# Shaping a minibinder for a DUF1795 protein

The starting design was a 71-residue minibinder that laid a strand and a helix against its target, a DUF1795 domain-containing protein from Comamonadaceae. All structures and binding outcomes here were computed, and none was checked by experiment.

Target sequence: MRYQMQEGSFELPDGLQDNSMHMFMTGNSGLDMSLIATRERLEAGESFGAYMERQFKSVAMQVKDFKMGERLGDTAIPAKGLASLEYAQTFRQNGQTVHQRQRTWLLADQCTVLVLTAASMAPLTEAQKTRWRAICDSFQPRA

Starting design: VRAIFIVNLVGENDNGDEEYFRATVLYESDDESVTEEKIEELEEKIELLVEIILVNKGLRLVSIDIELVQN

The binder's second strand paired with the target's strand from Met21 to Met25 through backbone hydrogen bonds. Its helix covered a largely hydrophobic surface that included the target's Met21, Met23, Met25, Ile36, Phe91 and Val98. At the helix's end, binder Lys57 formed a salt bridge with target Glu40.

Every mutation below was made in the binder, and each step began from the best design so far.

## Step 1: Leu26 to Thr, Ile52 to Ala, Val55 to Ala

With these mutations, predicted binding was essentially unaffected, and the starting design stayed. On the strand, Thr26 kept the backbone pairing but lost leucine's contact with target Phe24. On the helix, Ala52 no longer reached target Val98, while Ala55 traded target Val59 and Val63 for Ser58 and Gln62. New contacts with target Gln93 may have helped offset the losses.

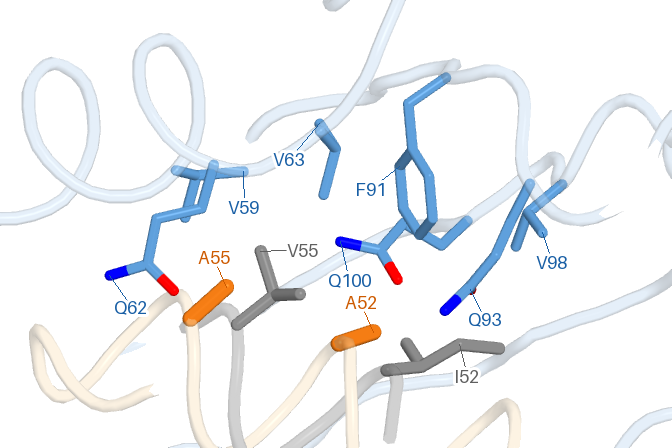
Val55 to Ala and Ile52 to Ala, with old side chains in gray, new ones in orange, and target residues including Val59, Phe91 and Val98 in blue. Each close-up shows one of several predicted models, with close polar atoms joined by dashes; the text counts only contacts that most of the models share.

## Step 2: Phe21 to Trp, Arg22 to Thr, Thr24 to Ile

Relative to the starting design, this trio was predicted to favor complex formation, and it was carried forward. Trp21 lay against target Asn19 and Met21, as phenylalanine had. Thr22 added backbone pairing with target Asn19, and Ile24 gained contact with target His22. A broader ring and longer pairing could both have helped, but neither was tested alone.

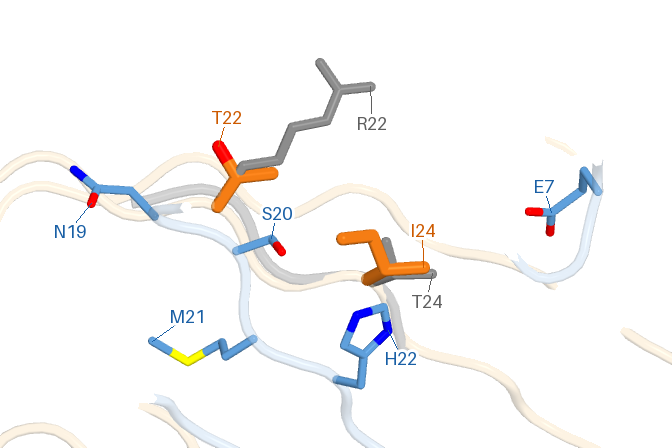
Thr24 to Ile and Arg22 to Thr beside target Asn19, Ser20, Met21 and His22.

## Step 3: Asp14 to Leu, Val25 to Leu, Asn56 to Ser, Gly58 to Thr

This variant was modelled as a much looser binder than the best design so far and was dropped. It could not be placed reliably on the target. Val25 had rested on target Met23 and Met25, while the other mutated residues made little or no contact, so crowding by Leu25 was one possible cause.

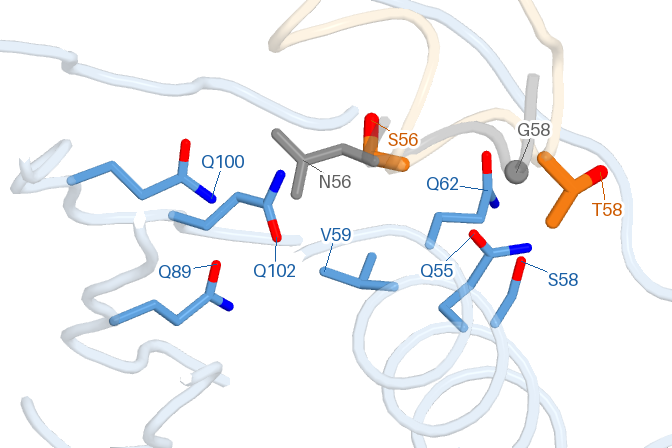
Asn56 to Ser and Gly58 to Thr near target Gln55, Ser58, Val59 and Gln62.

## Step 4: Val7 to Ala, Thr22 to Arg, Ile24 to Thr, Val55 to Ala

There was reason to expect neither stronger nor weaker binding from this set, so it was not kept. Position 7 lay away from the interface. Arg22 preserved the backbone pairing, Thr24 lost target His22, and Ala55 again met target Ser58 and Gln62. Undoing much of step 2 cost little, hinting that Trp21 mattered, though the alanines clouded the comparison.

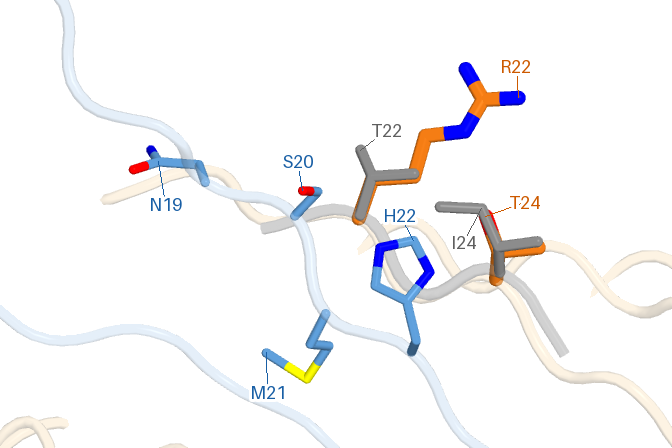
Ile24 to Thr and Thr22 to Arg alongside target Asn19, Met21 and His22.

## Step 5: Ala23 to Leu, Leu26 to Met

Predicted binding suffered badly with this pair, which was discarded. No dependable model of the complex emerged. Ala23 had sat against target Met21, and Leu26 against target Phe24. A bulkier residue at position 23 may have pushed the paired strands apart, although Met26 could have shared the blame.

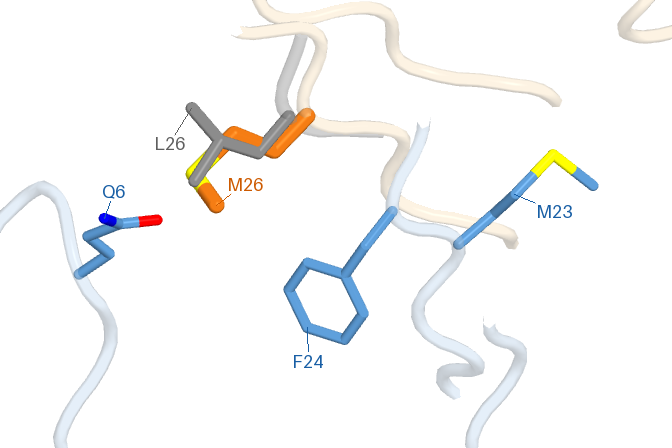
Leu26 to Met with target Gln6, Met23 and Phe24.

## Step 6: Thr22 to Arg, Ile52 to Ala, Val55 to Ala

Compared with the best design so far, these mutations were predicted to disfavor complex formation and were left behind. Arg22 stayed paired and Ala55 still touched target Val59, but Ala52 lost target Val98 and binder Ile24 lost target His22. Thinner packing was a plausible cause, yet both alanines had been tolerated in step 1, so context apparently mattered.

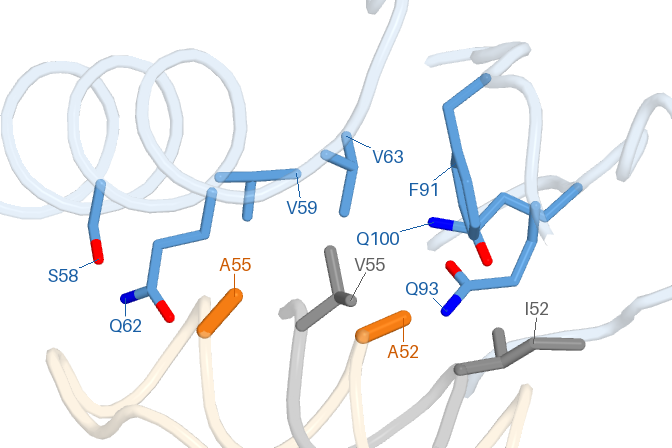
Val55 to Ala and Ile52 to Ala facing target Ser58, Val59, Gln62 and Phe91.

## Step 7: Ala23 to Lys, Ile24 to Ala, Leu49 to Lys

The prediction was for far looser binding, with no trustworthy placement, and the variant was rejected. Ala23 had contacted target Met21, Ile24 target His22, and Leu49 target Met23, Met25 and Ser34. Burying charged lysines among methionines, with no acid to balance them, was probably costly.

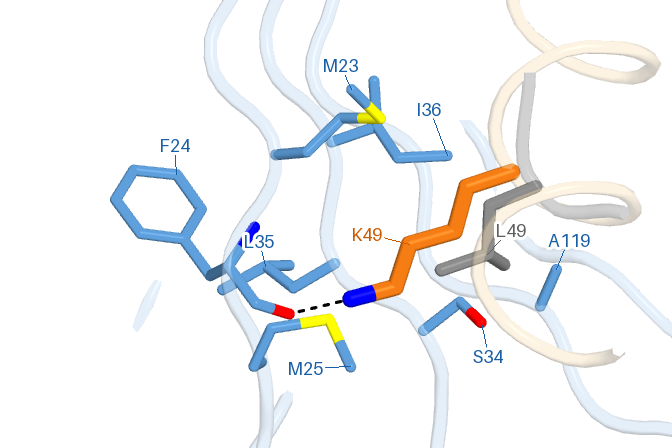
Leu49 to Lys near target Met23, Met25, Ser34 and Ile36.

## Step 8: Asp30 to Gly, Leu49 to Phe

Weaker binding was expected from these mutations, and neither was retained. Phe49 kept leucine's partners and also reached target Ala119 and Met121, but in the loop, Gly30 lost the backbone hydrogen bond to target Asn28. A more flexible loop or an oversized ring may have outweighed the extra contact.

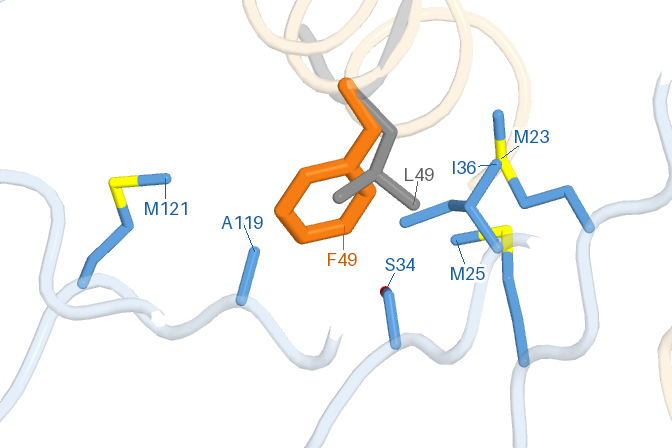
Leu49 to Phe among target Met23, Met25, Ala119 and Met121.

## Step 9: Leu26 to Thr, Ile53 to Glu

With this pair, predicted binding improved, and both mutations were carried forward. Thr26 gave up target Phe24 but remained paired. Glu53 still lay against target Met21 and Ile36 while losing Thr117, and binder Lys57 gained a hydrogen bond to target Thr38. Threonine's preference for strands may have helped, as may glutamate's combination of a nonpolar stem and a polar tip.

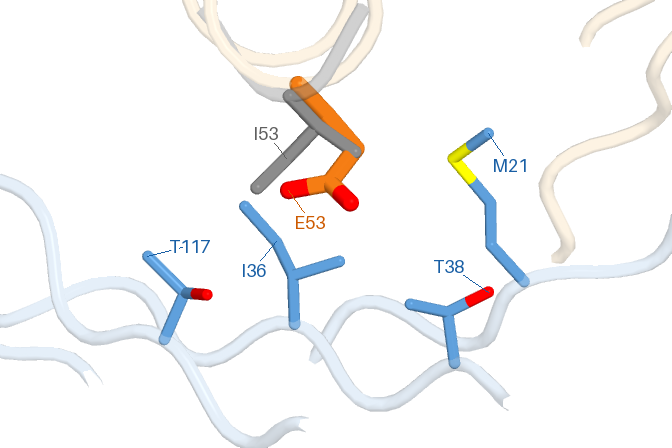
Ile53 to Glu beside target Met21, Ile36, Thr38 and Thr117.

## Step 10: Thr26 to Met, Asp30 to Leu, Lys57 to Ser

Relative to the best design so far, this set was predicted to strongly disfavor the complex, and it was dropped. Met26 regained target Phe24, and Leu30 held on to target Asn28. However, Ser57 replaced the salt bridge to target Glu40 with a hydrogen bond and lost Thr38, while binder Thr22 came unpaired from target Asn19. Losing the charge pair probably contributed.

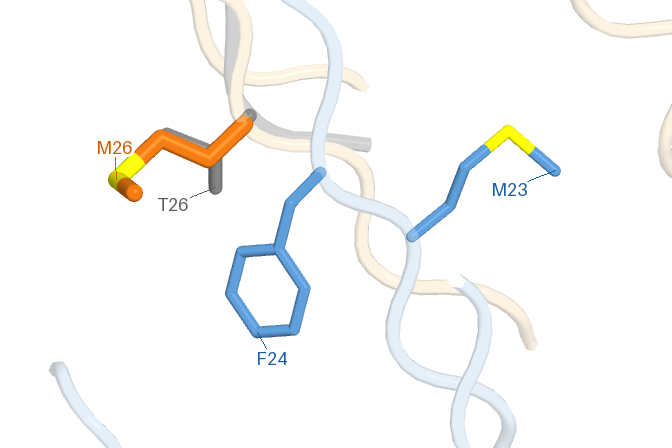
Thr26 to Met next to target Met23 and Phe24.

## Step 11: Leu48 to Phe, Ile52 to Ala, Gly58 to Asn

This variant was modelled as a tighter binder and became the best design so far. Where Leu48 had touched only target Met121, Phe48 also spread over Gln93, Gln96 and Val98. Ala52 kept target Phe91 and Val98 and made a backbone hydrogen bond to Gln93, while Asn58 bonded to target Gln62. Positions 48 and 52 were a helical turn apart, so the small alanine may have made room for the ring.

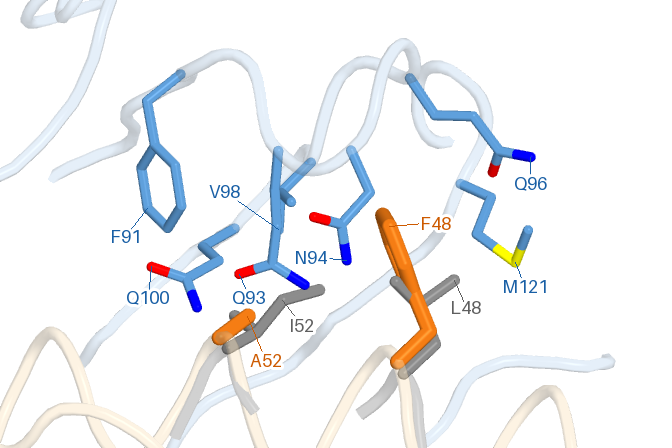
Leu48 to Phe and Ile52 to Ala with target Phe91, Gln93, Val98 and Met121.

## Step 12: Glu28 to Thr, Lys45 to Asp, Asn58 to Gln

There was reason to expect about the same binding, and these mutations were not adopted. Thr28 preserved glutamate's backbone bonds. Asp45 lost the salt bridge to target Asp32 and only grazed Met25, while Gln58 moved from target Gln62 to Gln55 and Ser58. The contacts did not clearly explain why the losses cost so little.

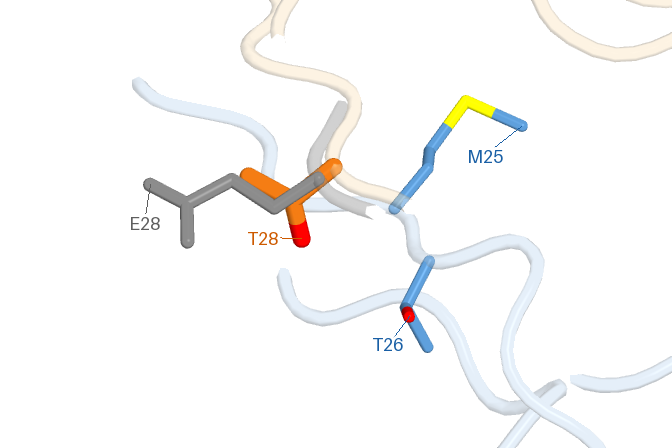
Glu28 to Thr beside target Met25 and Thr26.

## Step 13: Val25 to Thr, Leu42 to Arg

Predicted binding fell sharply with this pair, so it was discarded. Arg42 gained hydrogen bonds to target Gly27 and Asn28, but Thr25 lost target Met25 and bonded to the backbone of Met23. Binder Ile24 and Thr26 both lost backbone pairing with that same residue. Threonine is close to valine in size, so its hydroxyl may have competed with the bonds joining the strands.

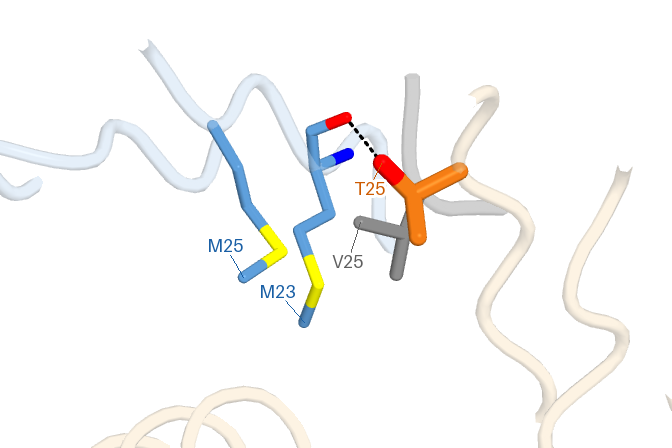
Val25 to Thr facing target Met23 and Met25.

## Step 14: Ala23 to Leu, Phe48 to Ser, Glu53 to Gln

Against the best design so far, these mutations were predicted to make complex formation much less favorable, and none was kept. The bound arrangement was too uncertain to interpret. Ser48 removed the ring that had covered target Val98 and Met121, and Gln53 removed a charge beside target Ile36. Once again, a failed placement accompanied a larger residue at binder position 23.

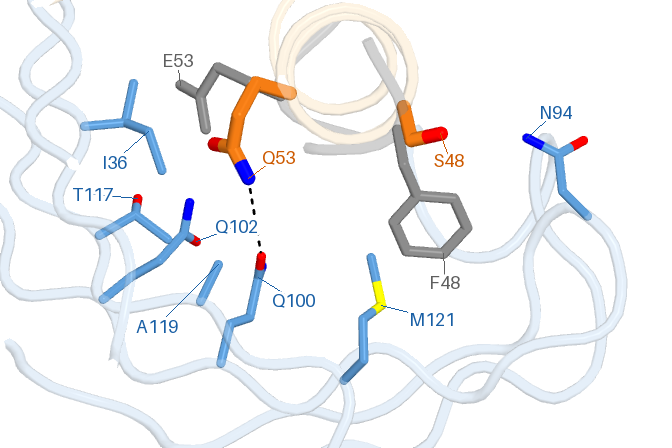
Glu53 to Gln and Phe48 to Ser near target Ile36, Asn94, Thr117 and Met121.

## Step 15: Lys45 to Tyr, Glu53 to Tyr, Asn58 to Ser

The computed result was a much looser binder, which was rejected. Tyr45 gave up the salt bridge to target Asp32 for wider contact, Tyr53 reached target Met23, Ser34 and Ala119, and binder Ser58 bonded to target Ser58. Meanwhile, binder Glu28 and Asp30 lost backbone bonds to target Gly27 and Asn28. The bulky rings may have levered that end of the strand away.

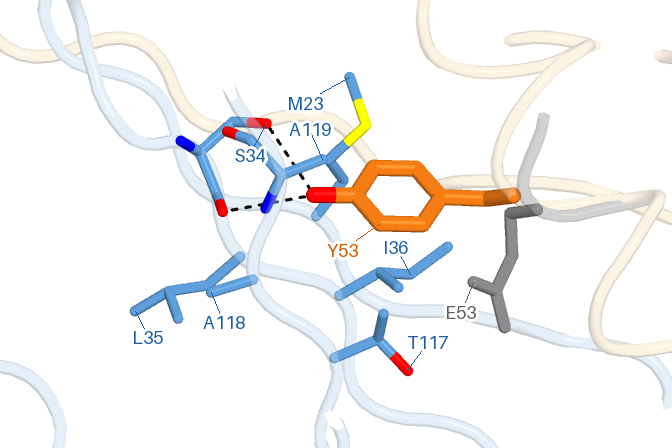
Glu53 to Tyr among target Met23, Ser34, Ile36 and Ala119.

## Step 16: Asp14 to Asn, Asp17 to Asn, Tyr20 to Leu, Asn58 to Gly

Stronger binding was expected from this set, and it was carried forward. Neither new asparagine touched the target consistently. Leu20 kept the backbone bond to target Asn19, and Gly58 held target Gln62 through its backbone. Elsewhere, binder Leu9 and Leu54 settled onto target Met21, and binder Asn56 bonded to target Gln100. The benefit seemed indirect, perhaps arising from reduced negative charge or a subtle repositioning.

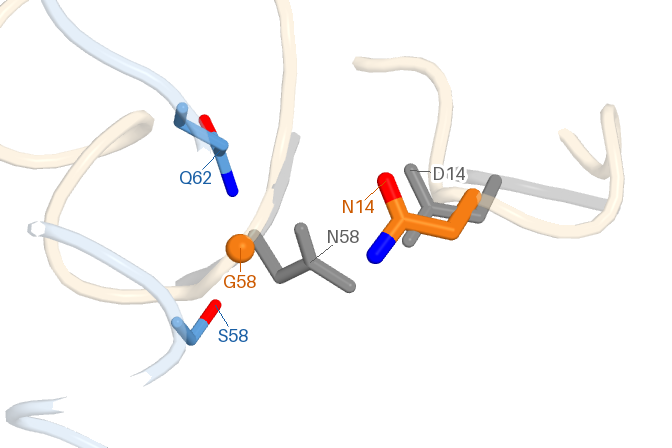
Asn58 to Gly and Asp14 to Asn, shown with target Ser58 and Gln62.

## Step 17: Asp30 to Leu, Phe48 to Asn, Glu53 to Asp

Predicted binding suffered greatly with these mutations, which were dropped. Leu30 kept its backbone bond to target Asn28, but Asn48 no longer covered target Gln96 or Val98. The shorter Asp53 lost target Met21 and the hydrogen bond that glutamate had by then formed with Thr117. Both helix positions probably needed the reach of their previous side chains.

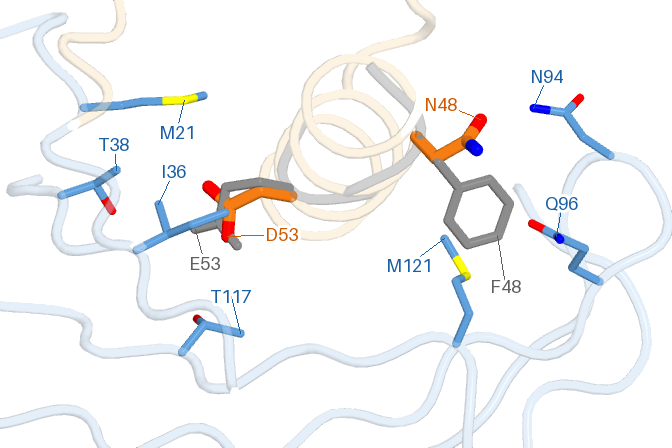
Phe48 to Asn and Glu53 to Asp near target Met21, Ile36, Thr117 and Met121.

## Step 18: Thr22 to Lys, Tyr27 to Phe, Ala52 to Val

Relative to the best design so far, this trio was predicted to heavily disfavor the complex and was not kept. Lys22 and Phe27 preserved the earlier contacts. Val52, however, lost target Phe91 and Gln93, and binder Phe48 shifted from target Gln93 toward Ala119 and Ser120. The branched valine may have displaced the neighboring ring.

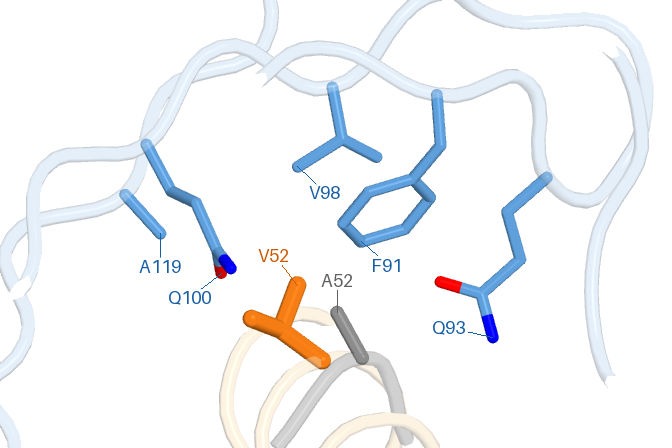
Ala52 to Val with target Phe91, Gln93, Val98 and Ala119.

## The final design

The best design overall came from step 16 and combined the surviving mutations of steps 2, 9, 11 and 16, with position 58 back at glycine. Its interface was modelled with confidence, and its predicted binding was far better than that of the starting design.

Final design: VRAIFIVNLVGENNNGNEELWTAIVTYESDDESVTEEKIEELEEKIEFLVEAELVNKGLRLVSIDIELVQN

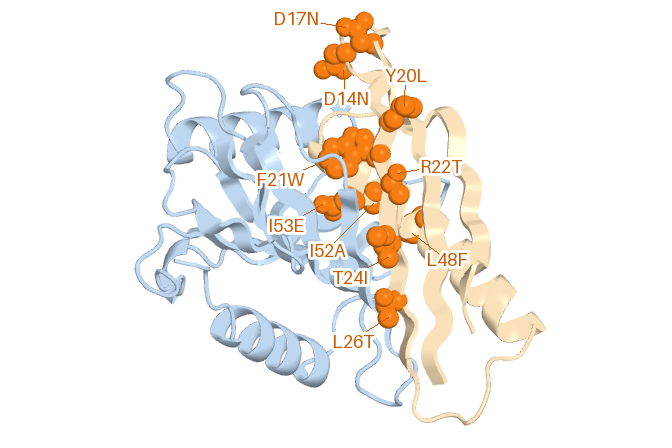
The whole final complex, with the target in pale blue, the binder in pale orange, and side chains that differ from the start as orange spheres.

## What this target wants

The predictions favored a binder strand, from position 20 to 28, paired along the target's Asn19 to Gly27. They favored a small alanine at 23 and a nonpolar valine at 25 facing the target's methionines, with a large aromatic residue at 21. Binder positions 22, 24 and 28 worked mainly through their backbones and tolerated some variation.

On the binder's helix, the preferred combination was phenylalanine at 48 with alanine at 52, against target Phe91, Gln93, Val98 and Met121. The models also favored leucine at 49, a glutamate at 53 long enough to reach target Thr117, and lysine at 57 opposite target Glu40.

Because mutations always came in groups, the warnings remained inferences. The predictions argued against enlarging binder position 23, adding bulk or polarity at 25, burying a charge at 49, or putting a small polar residue at 48. Above all, they disfavored extra side-chain contact that came at the expense of pairing between the strands.